Engineer: The target is a bacterial dehydratase, possibly one domain of it: MSEPAPGTVLPALTFGPFSRTLLALYAGVSGDHDPVHIDIDFAREAGLPDVFAHGMLSFGVLSRVVTRWSGMACLRSFRARFVSITHVHDLITCRGTVTEYLDEAGERRARIDLVVTAQDGRTTLTGEAVVAVDGFRDPPA
The starting binder is a nanobody, numbered sequentially along its chain: QVQLQESGGGLVQAGGSLRLSCAASGSTSIIERAGWYRQAPGKQREFVAISYGDDLFYAGSVKGRFTISRDNAKNTVYLQMNSLEPEDTAVYYCNVKIEGFEYWGQGTQVTVSA

Modelled complex:
């Protein structure tokens, strides 16, 4: 693929709703059995209005913005900061923006800023990825 | 291997204040959720406060009196406890969630005398 200009926005990814069924399934497959994600009575006793989504579920969804754009093999680093909860039944939109190019470890790489927003405009995650940029820069004829 | 170190407990008179600290070490991974729980003698461990990014949640019995905060640069979670009552006497435990796994501190004693 051609090297995109800084400021280029990656294709967005929308995911959800984060149904109670989805959270229950994710709890089972991930091994994250924290009752704030599963048990409404526990969550309300803890002062929450309802169960809420596992942060790592949203983290995983966000990573797909990058990996489907660059491929998994090109991913060099991926990190995120948890900003706010994803409520049950939320829809999220994951976005990435190419911010700069780097030369690291003998390899040209792109830095991508990442953000996740819920349907009401809340930011739930922010993050950063670094990916290798290959083959589409002046390949031999 | 994440290690949690709690500090700041002690003996205080009713109406007084204490600030608990919980420093996480042994990982540079992001903290998804941090919180405080407590256990009084003969009772089950109960929820006190949770911080998830900018979202803060409190048990009804401490709301308005206790404040949870975080210093992400130091990987440290705080609990400011004001207007302490004898019913707040308990061992207080720090809890953090990193990469889907929960970690617990060993606890710090808080004793509130009448």
């Amino acid at each position: 693929m051609s090297e995109p200009a800084p400021g280029t926005v990656l294709p967005a990814l929308t995911f959800g709703p984060f149904s109670r069924t989805l959270l229950a399934l994710y709890a089972g497959v991930s091994g994250d059995h924290d009752p704030v994600h599963i048990d409404i009575d526990f969550a309300r006793e803890a002062g929450l209005p309802d169960v809420f989504a596992h942060g790592m579920l949203s983290f995983g969804v966000l990573s797909r913005v990058v990996t489907r754009w660059s491929g998994m093999a090109c991913l060099r680093s991926f990190r995120a900061r948890f900003v706010s909860i994803t409520h049950v039944h939320d829809l999220i939109t994951c976005r990435g923006t190419v911010t700069e190019y780097l030369d690291e470890a003998g390899e040209r790489r792109a830095r991508i800023d990442l953000v996740v927003t819920a349907q009401d405009g809340r930011t739930t995650l922010t993050g950063e990825a670094v990916v290798a940029v290959d083959g589409f820069r002046d390949p031999p004829a | 291997q994440v290690q949690l170190q709690e500090s700041g407990g002690g003996l205080v008179q009713a109406g007084g204040s204490l600030r608990l600290s919980c420093a996480a070490s042994g990982s540079t991974s992001i903290i998804e959720r941090a919180g405080w729980y407590r256990q009084a003698p003969g009772k089950q461990r109960e929820f006190v406060a949770i911080s998830y990014g900018d979202d803060l949640f409190y048990a009804g019995s401490v709301k308005g009196r206790f404040t949870i905060s975080r210093d992400n640069a130091k990987n440290t979670v705080y609990l400011q406890m004001n207007s302490l009552e004898p019913e707040d006497t308990a061992v207080y435990y720090c809890n953090v969630k990193i990469e889907g796994f929960e970690y617990w501190g060993q606890g710090t004693q808080v004793t509130v005398s009448a």
Structures and binding changes alike come from computational models; none of them has been measured. The starting design is the first reference. Trial 1 combines D to T at position 54 with K to M at position 97. In the binder, D54 sits in CDR2 and makes a backbone-to-backbone hydrogen bond with target V83. K97, in CDR3, forms salt bridges with target D32 and D34 and a hydrogen bond to target H37. Is this pair likely to make the binder stickier toward the target?

Analyst: No, it is predicted to be much less sticky, so the starting design stays the reference. The model finds no dependable placement for the variant, so its new contacts can't be read. A plausible reason is that M97 has no charge to offer the two target aspartates. The share owed to D54T is unknown.

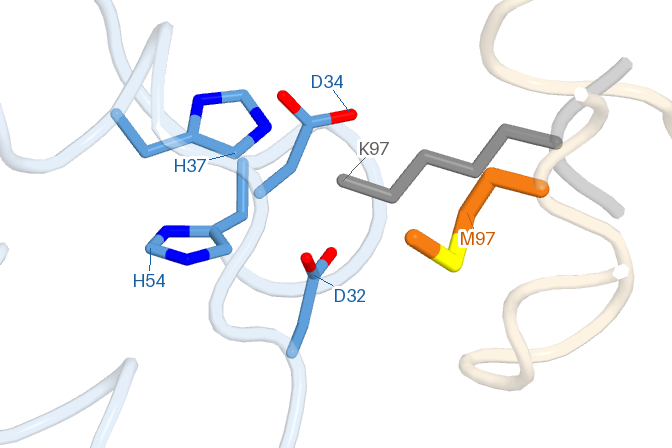
K97M in the binder, with the old side chain in gray, the new one in orange and target residues D32, D34, H37 and H54 in blue. Only one of the repeated predictions is pictured each time, with dashes for its possible hydrogen bonds; the description keeps to bonds found in a majority of the models.

Engineer: Trial 2 joins Y to F at position 52 with K to Q at position 97. Binder Y52, in CDR2, lies against target F52, F82, S84 and I85. K97 still has its salt bridges to target D32 and D34 and its bond to H37. Does the double variant weaken or strengthen the association of the binder with the target?

Analyst: It weakens it, by a large predicted margin, and the reference is unchanged. Again the model gives no trustworthy pose. Q97 is polar but uncharged, so it can't replace a salt bridge, which may be part of the problem. F52 keeps the ring and loses only the hydroxyl; its own effect can't be separated here.

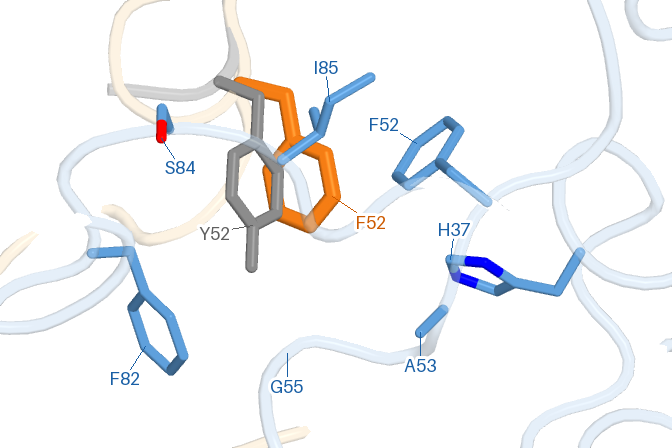
Y52F in the binder, laid onto the earlier design's pose, with target residues H37, F52, A53, G55, F82, S84 and I85.

Engineer: Trial 3 pairs R to Y at position 33 with E to A at position 99. Binder R33, in CDR1, forms a salt bridge with target D34. E99, in CDR3, has only marginal contact with target M56. Characterise the binding outcome.

Analyst: Improved binding is predicted, and this double variant becomes the reference. Y33 exchanges the salt bridge for a hydrogen bond to target D34 and also rests against that residue. A99 has the same slight contact with M56 as before. Tyrosine may suit this spot because it offers both a polar group and a broad ring, but the gain belongs to the pair and can't be assigned to either substitution.

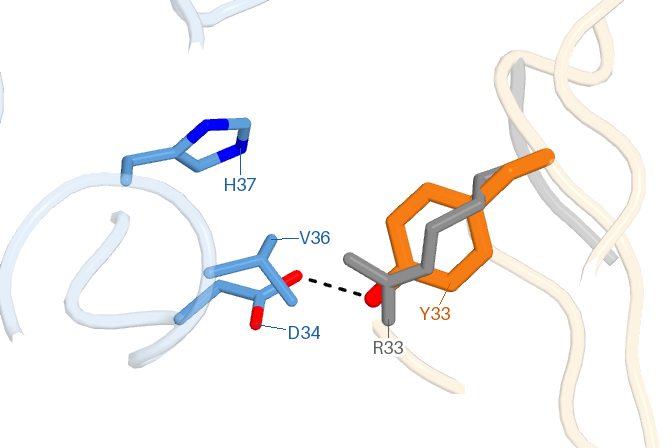
R33Y in the binder, with target residues D34, V36 and H37.

Engineer: Trial 4 is a single substitution on the new reference, Y to R at position 52. Y52 lies against target F52, F82, S84 and I85. Comment on whether it favours or disfavours binding to the target.

Analyst: It disfavours binding, with a large predicted loss, so the reference stays. No reliable pose emerges, but nothing else changed, so the loss is due to this position. The likely reason is that a charged, non-aromatic arginine is a poor match for a patch built largely from the target's F52, F82 and I85.

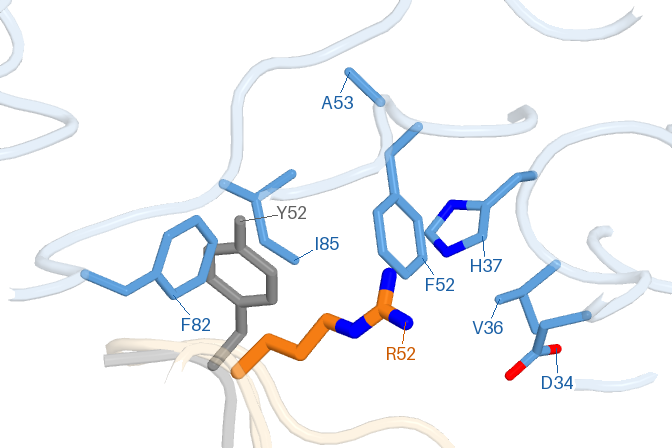
Y52R in the binder, with target residues D34, V36, H37, F52, A53, F82 and I85.

Engineer: Trial 5 combines G to V at position 53 with A to T at position 99. Binder G53, in CDR2, lightly meets target F82 and V83, and A99, in CDR3, just reaches target M56. What is the expected binding outcome?

Analyst: Probably diminished binding, and by a wide margin; the reference is kept. The model can't place this variant with confidence. Valine adds bulk where glycine had no side chain, so crowding in CDR2 is a reasonable suspicion. The pair doesn't show which substitution matters more.

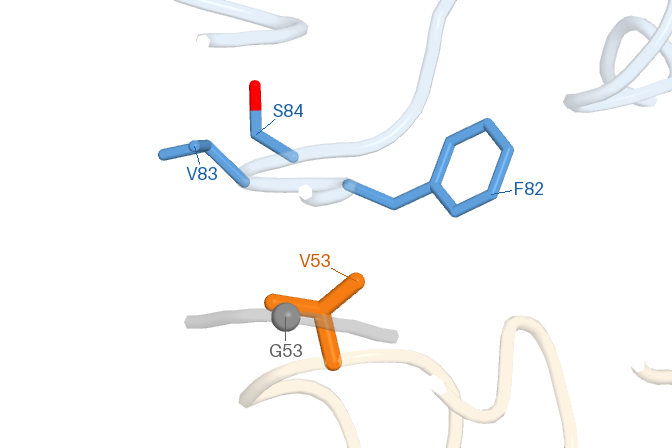
G53V in the binder, with target residues F82, V83 and S84.

Engineer: Trial 6 brings together Y to F at position 52 and D to L at position 54. Y52 covers target F52, F82, S84 and I85, while D54 bonds backbone to backbone with target V83. Is this combination likely to make the binder stickier toward the target?

Analyst: No, the prediction is a much less sticky binder, and the reference holds. Yet F52 touches the same four target residues, and L54 keeps the backbone bond to V83. The one listed shift is at binder E32, whose hydrogen bond moves from the backbone of target G55 to that of M56. These contacts don't explain so large a loss.

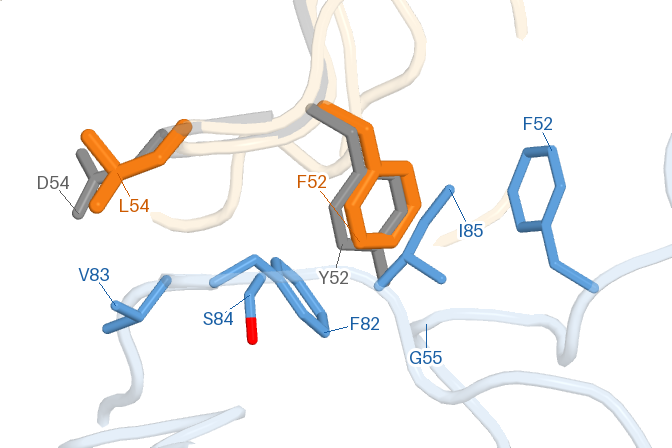
Y52F and D54L in the binder, with target residues F52, G55, F82, V83, S84 and I85.

Engineer: Trial 7 changes one residue, Y to D at position 33. In the reference, binder Y33 hydrogen-bonds to target D34 and rests against it. Does the variant weaken or strengthen the association of the binder with the target?

Analyst: It weakens it, with a large predicted drop, so Y33 remains in the reference. The pose is too uncertain to list new contacts. The chemistry suggests a reason: D33 would put a negative charge near the target's own negative D34, and the aromatic ring is gone as well.

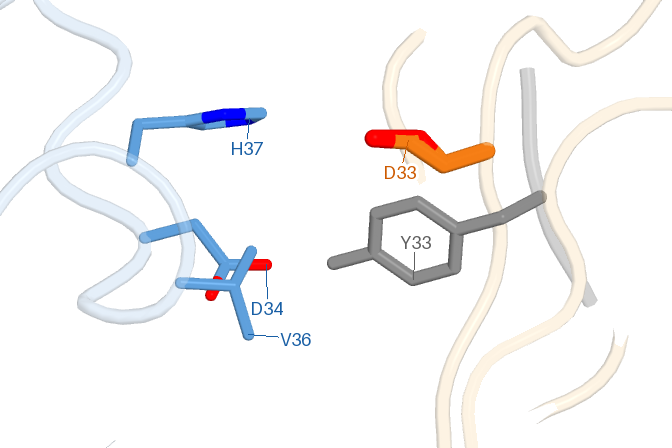
Y33D in the binder, with target residues D34, V36 and H37.

Engineer: Trial 8 is F to L at position 57. Binder F57, in CDR2, sits against target L48 and I85. Characterise the binding outcome.

Analyst: Binding is predicted to be about unchanged, so the substitution isn't carried forward. L57 meets the same two target residues, L48 and I85. Both side chains are sizeable and hydrophobic, which probably explains why the swap makes so little difference.

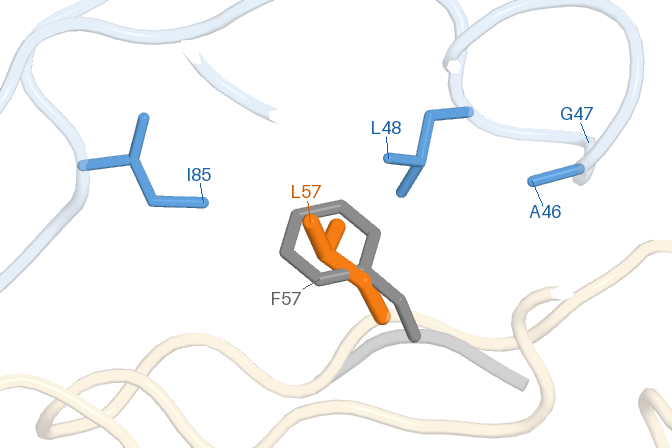
F57L in the binder, with target residues A46, G47, L48 and I85.

Engineer: Trial 9 is I to L at position 30. Binder I30, in CDR1, presses against target F59 and F82. Comment on whether this favours or disfavours binding to the target.

Analyst: It favours binding, according to the prediction, and L30 enters the reference. The new side chain still meets F59 and F82 and now also reaches target M56 and A80. Leucine is the same size as isoleucine but differently branched, and that shape may let it fill this hydrophobic patch more fully. As the only substitution, it earns the credit.

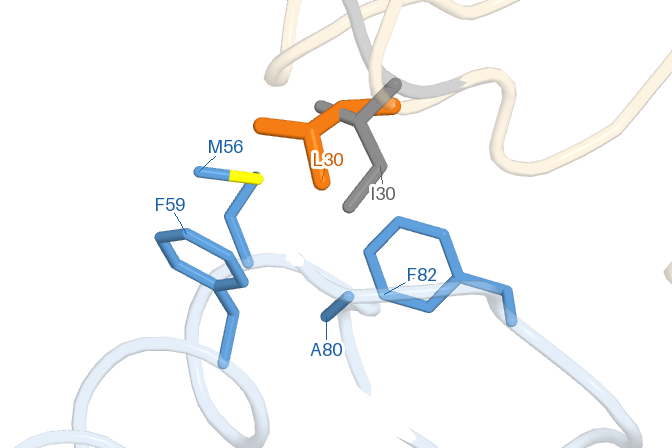
I30L in the binder, with target residues M56, F59, A80 and F82.

Engineer: Trial 10 pairs L to Y at position 30 with E to D at position 32, both in CDR1. L30 contacts target M56, F59, A80 and F82. Binder E32 hydrogen-bonds to the backbone of target G55 and lies against G55 and F82. What is the expected binding outcome?

Analyst: Probably diminished binding, with a large loss; the reference is unchanged. The model offers no dependable pose. D32 keeps the charge on a shorter side chain, which may no longer reach G55, while Y30 is bulkier and more polar than leucine. Either could contribute, and the trial doesn't separate them.

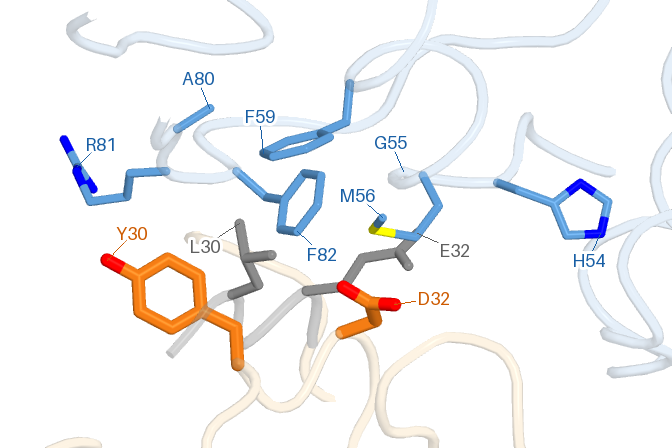
L30Y and E32D in the binder, with target residues H54, G55, M56, F59, A80, R81 and F82.

Engineer: Trial 11 combines I to M at position 31 with K to T at position 97. Binder I31, in CDR1, only grazes target F82. K97 holds its salt bridges to target D32 and D34 and its hydrogen bond to H37. Is this pair likely to make the binder stickier toward the target?

Analyst: No, it is expected to be far less sticky, and the reference stands. The variant's placement is unreliable. T97 is short and uncharged, so losing the attraction to the two target aspartates is the likelier reason, although I31M can't be cleared.

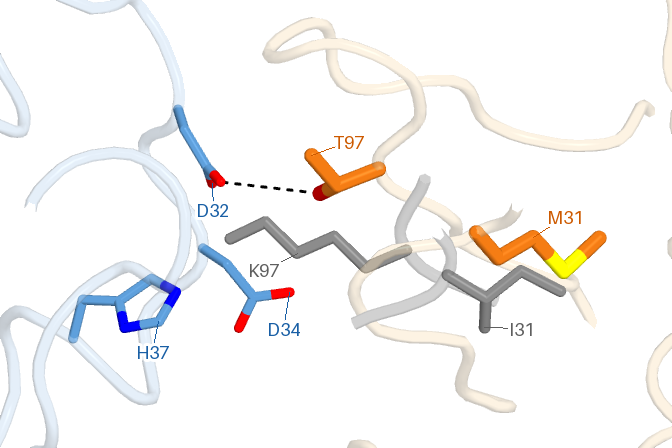
I31M and K97T in the binder, with target residues D32, D34 and H37.

Engineer: Trial 12 joins L to Y at position 30 with E to Y at position 102. L30 contacts target M56, F59, A80 and F82. Binder E102, in CDR3, lies against target D34, a residue of the same charge. Does the double variant weaken or strengthen the association of the binder with the target?

Analyst: It weakens it, and the predicted loss is large; the reference is retained. Y30 keeps F59 but gives up M56, A80 and F82, gaining contact with target R79 and a hydrogen bond to the backbone of F78. Y102 hydrogen-bonds to target D32 and D34 and rests against both, but binder K97 loses its salt bridge with D34. The lost hydrophobic contacts and the lost salt bridge may together outweigh the new bonds.

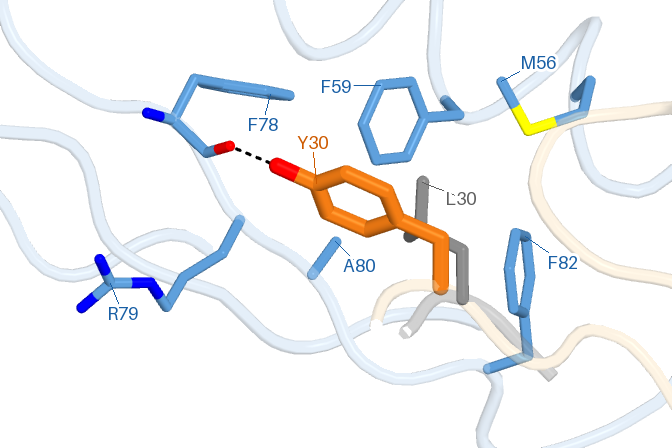
L30Y in the binder, with target residues M56, F59, F78, R79, A80 and F82.

Engineer: Trial 13 puts L to T at position 30 together with E to F at position 32. L30 covers target M56, F59, A80 and F82, and E32 hydrogen-bonds to the backbone of target G55 while touching G55 and F82. Characterise the binding outcome.

Analyst: Severely impaired binding is predicted, so neither substitution is adopted. No trustworthy pose is available. T30 is smaller and more polar than leucine, and F32 has no polar group to bond with G55, so both changes look unfavourable on chemical grounds. Their separate effects remain unknown.

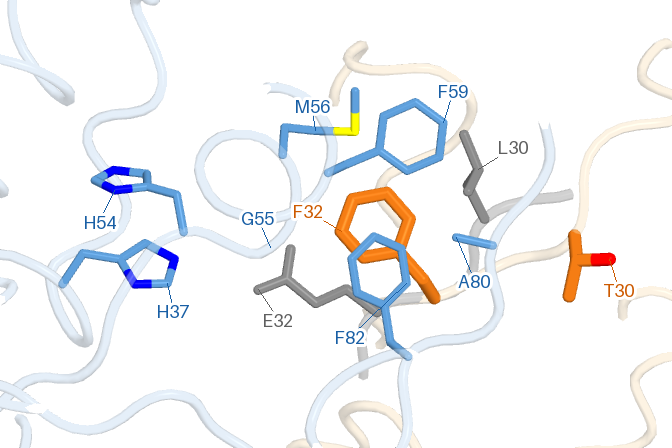
L30T and E32F in the binder, with target residues H37, H54, G55, M56, F59, A80 and F82.

Engineer: Trial 14 combines Y to L at position 52 with D to S at position 55, both in CDR2. Y52 lies against target F52, F82, S84 and I85. Binder D55 touches target S84 and hydrogen-bonds to the backbone of I85. Comment on whether the pair favours or disfavours binding to the target.

Analyst: It disfavours binding, by a wide predicted margin, and the reference remains. The model can't settle the variant's pose. L52 is hydrophobic but lacks the aromatic ring, which may matter beside the target's phenylalanines. S55 is shorter and uncharged, so it too may contribute.

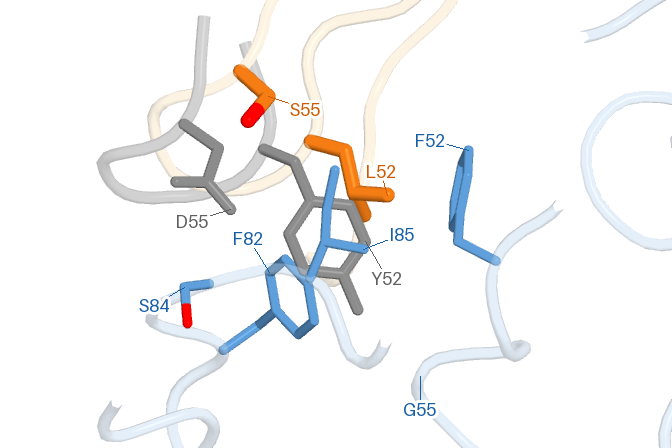
Y52L and D55S in the binder, with target residues F52, G55, F82, S84 and I85.

Engineer: Trial 15 is Y to F at position 52 with K to L at position 97. Y52 has its contacts with target F52, F82, S84 and I85, and K97 its salt bridges to target D32 and D34 and its bond to H37. What is the expected binding outcome?

Analyst: Probably diminished binding, again with a large drop, and the reference is kept. There is no reliable pose to inspect. L97 is hydrophobic and uncharged, a poor partner for two acidic target residues, which is the likelier reason. The part played by F52 stays open.

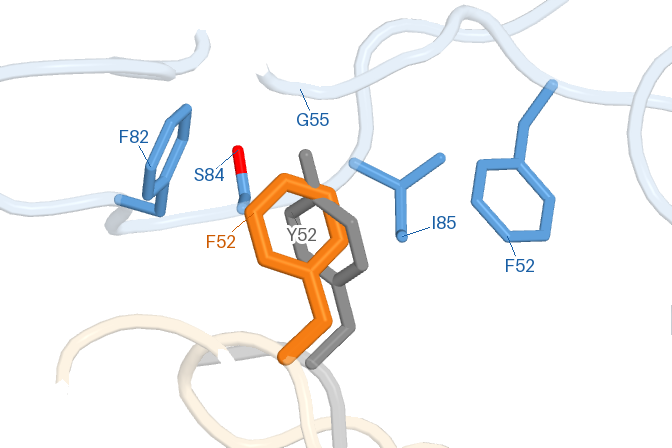
Y52F in the binder, with target residues F52, G55, F82, S84 and I85.

Engineer: Trial 16 pairs I to W at position 31 with K to R at position 97. I31 only skims target F82, while K97 has salt bridges to target D32 and D34 and a hydrogen bond to H37. Is this pair likely to make the binder stickier toward the target?

Analyst: No, a less sticky binder is predicted, though the loss is not in the large class. The reference stays. W31 still only skims F82. R97 keeps a salt bridge with target D32 but loses D34 and H37. Binder E32 now lies near the like-charged D32 of the target, and binder E102 no longer touches D34. Positive charge alone seems not to be enough if it fails to engage both aspartates, though W31 may also play a part.

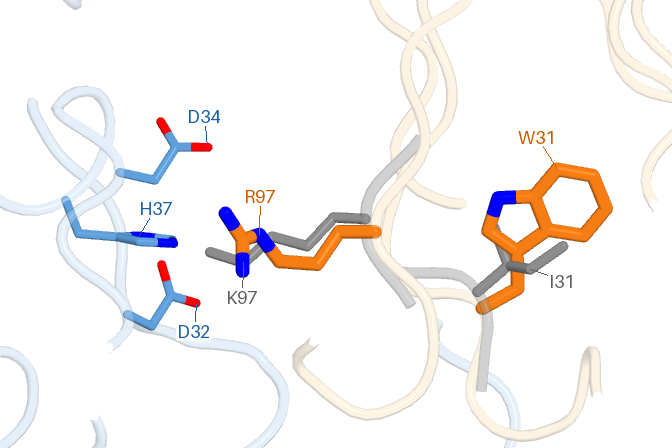
I31W and K97R in the binder, with target residues D32, D34 and H37.

Engineer: Trial 17 combines F to L at position 57 with E to Q at position 102. F57 sits against target L48 and I85, and E102 lies against the like-charged target D34. Does the double variant weaken or strengthen the association of the binder with the target?

Analyst: It strengthens it, by prediction, and the pair becomes the reference. L57 keeps L48 and I85 and adds target F52. Q102 still touches D34, now without a negative charge facing it. Elsewhere, binder I50 gains contact with F52, and D55 with I85. Relief of the charge clash is a plausible reason, since F57L alone made little difference in trial 8. That test used an earlier reference, however, so the credit stays shared.

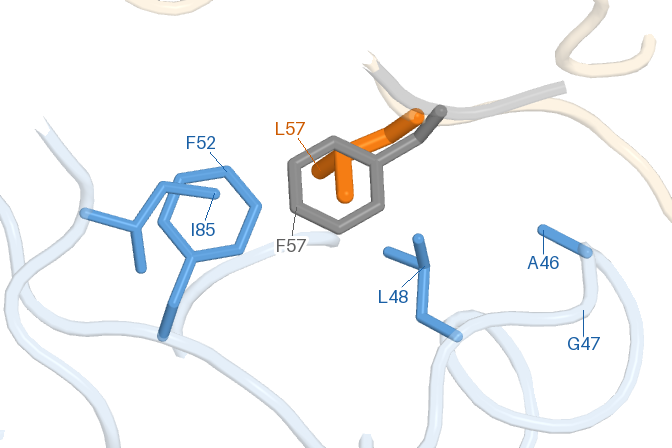
F57L in the binder, with target residues A46, G47, L48, F52 and I85.

Engineer: Which design stands as the overall best, and how does it compare with the start?

Analyst: The trial 17 design does, and it is predicted to bind far better than the start. It carries I30L, R33Y, F57L, E99A and E102Q.
The final sequence: QVQLQESGGGLVQAGGSLRLSCAASGSTSLIEYAGWYRQAPGKQREFVAISYGDDLLYAGSVKGRFTISRDNAKNTVYLQMNSLEPEDTAVYYCNVKIAGFQYWGQGTQVTVSA

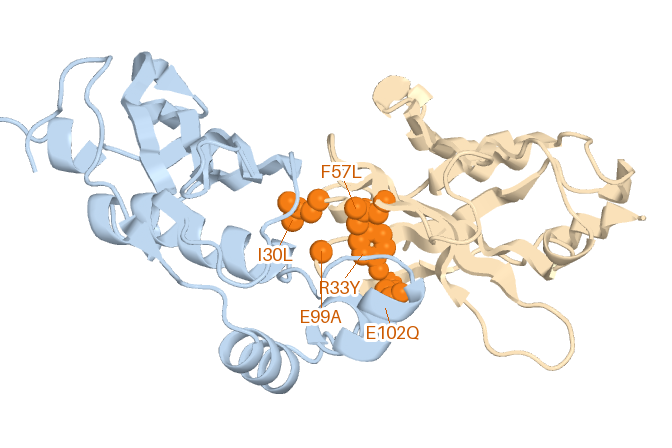
The whole final complex, with the target in pale blue, the binder in pale orange and the side chains that differ from the start as orange spheres.

Engineer: What does this target want from a binder?

Analyst: The predictions favor a positive charge facing target D32 and D34, and K97 supplies it. Every replacement there, whether M, Q, T, L or R, came out worse, though always alongside another substitution. Near D34, extra negative charge is best avoided: Y33D lost heavily by itself, and the pair containing E102Q gained. Y33 suits its place, although its advantage over R was seen only together with E99A.

The hydrophobic patch around target M56, F59, A80 and F82 favors leucine at position 30. It beat isoleucine in a clean comparison, while Y and T appeared only in losing pairs. Beside target F52, F82 and I85, the predictions favor keeping Y52. Arginine failed there alone; F and L failed only in company, so the value of the hydroxyl is unsettled. Position 57 needs a hydrophobic side chain and tolerates either F or L.

E32 and D55, which bond to the target's backbone, are best left in place, as is G53, but the evidence comes from pairs. The same caution applies to D54, whose backbone bond survived one losing substitution.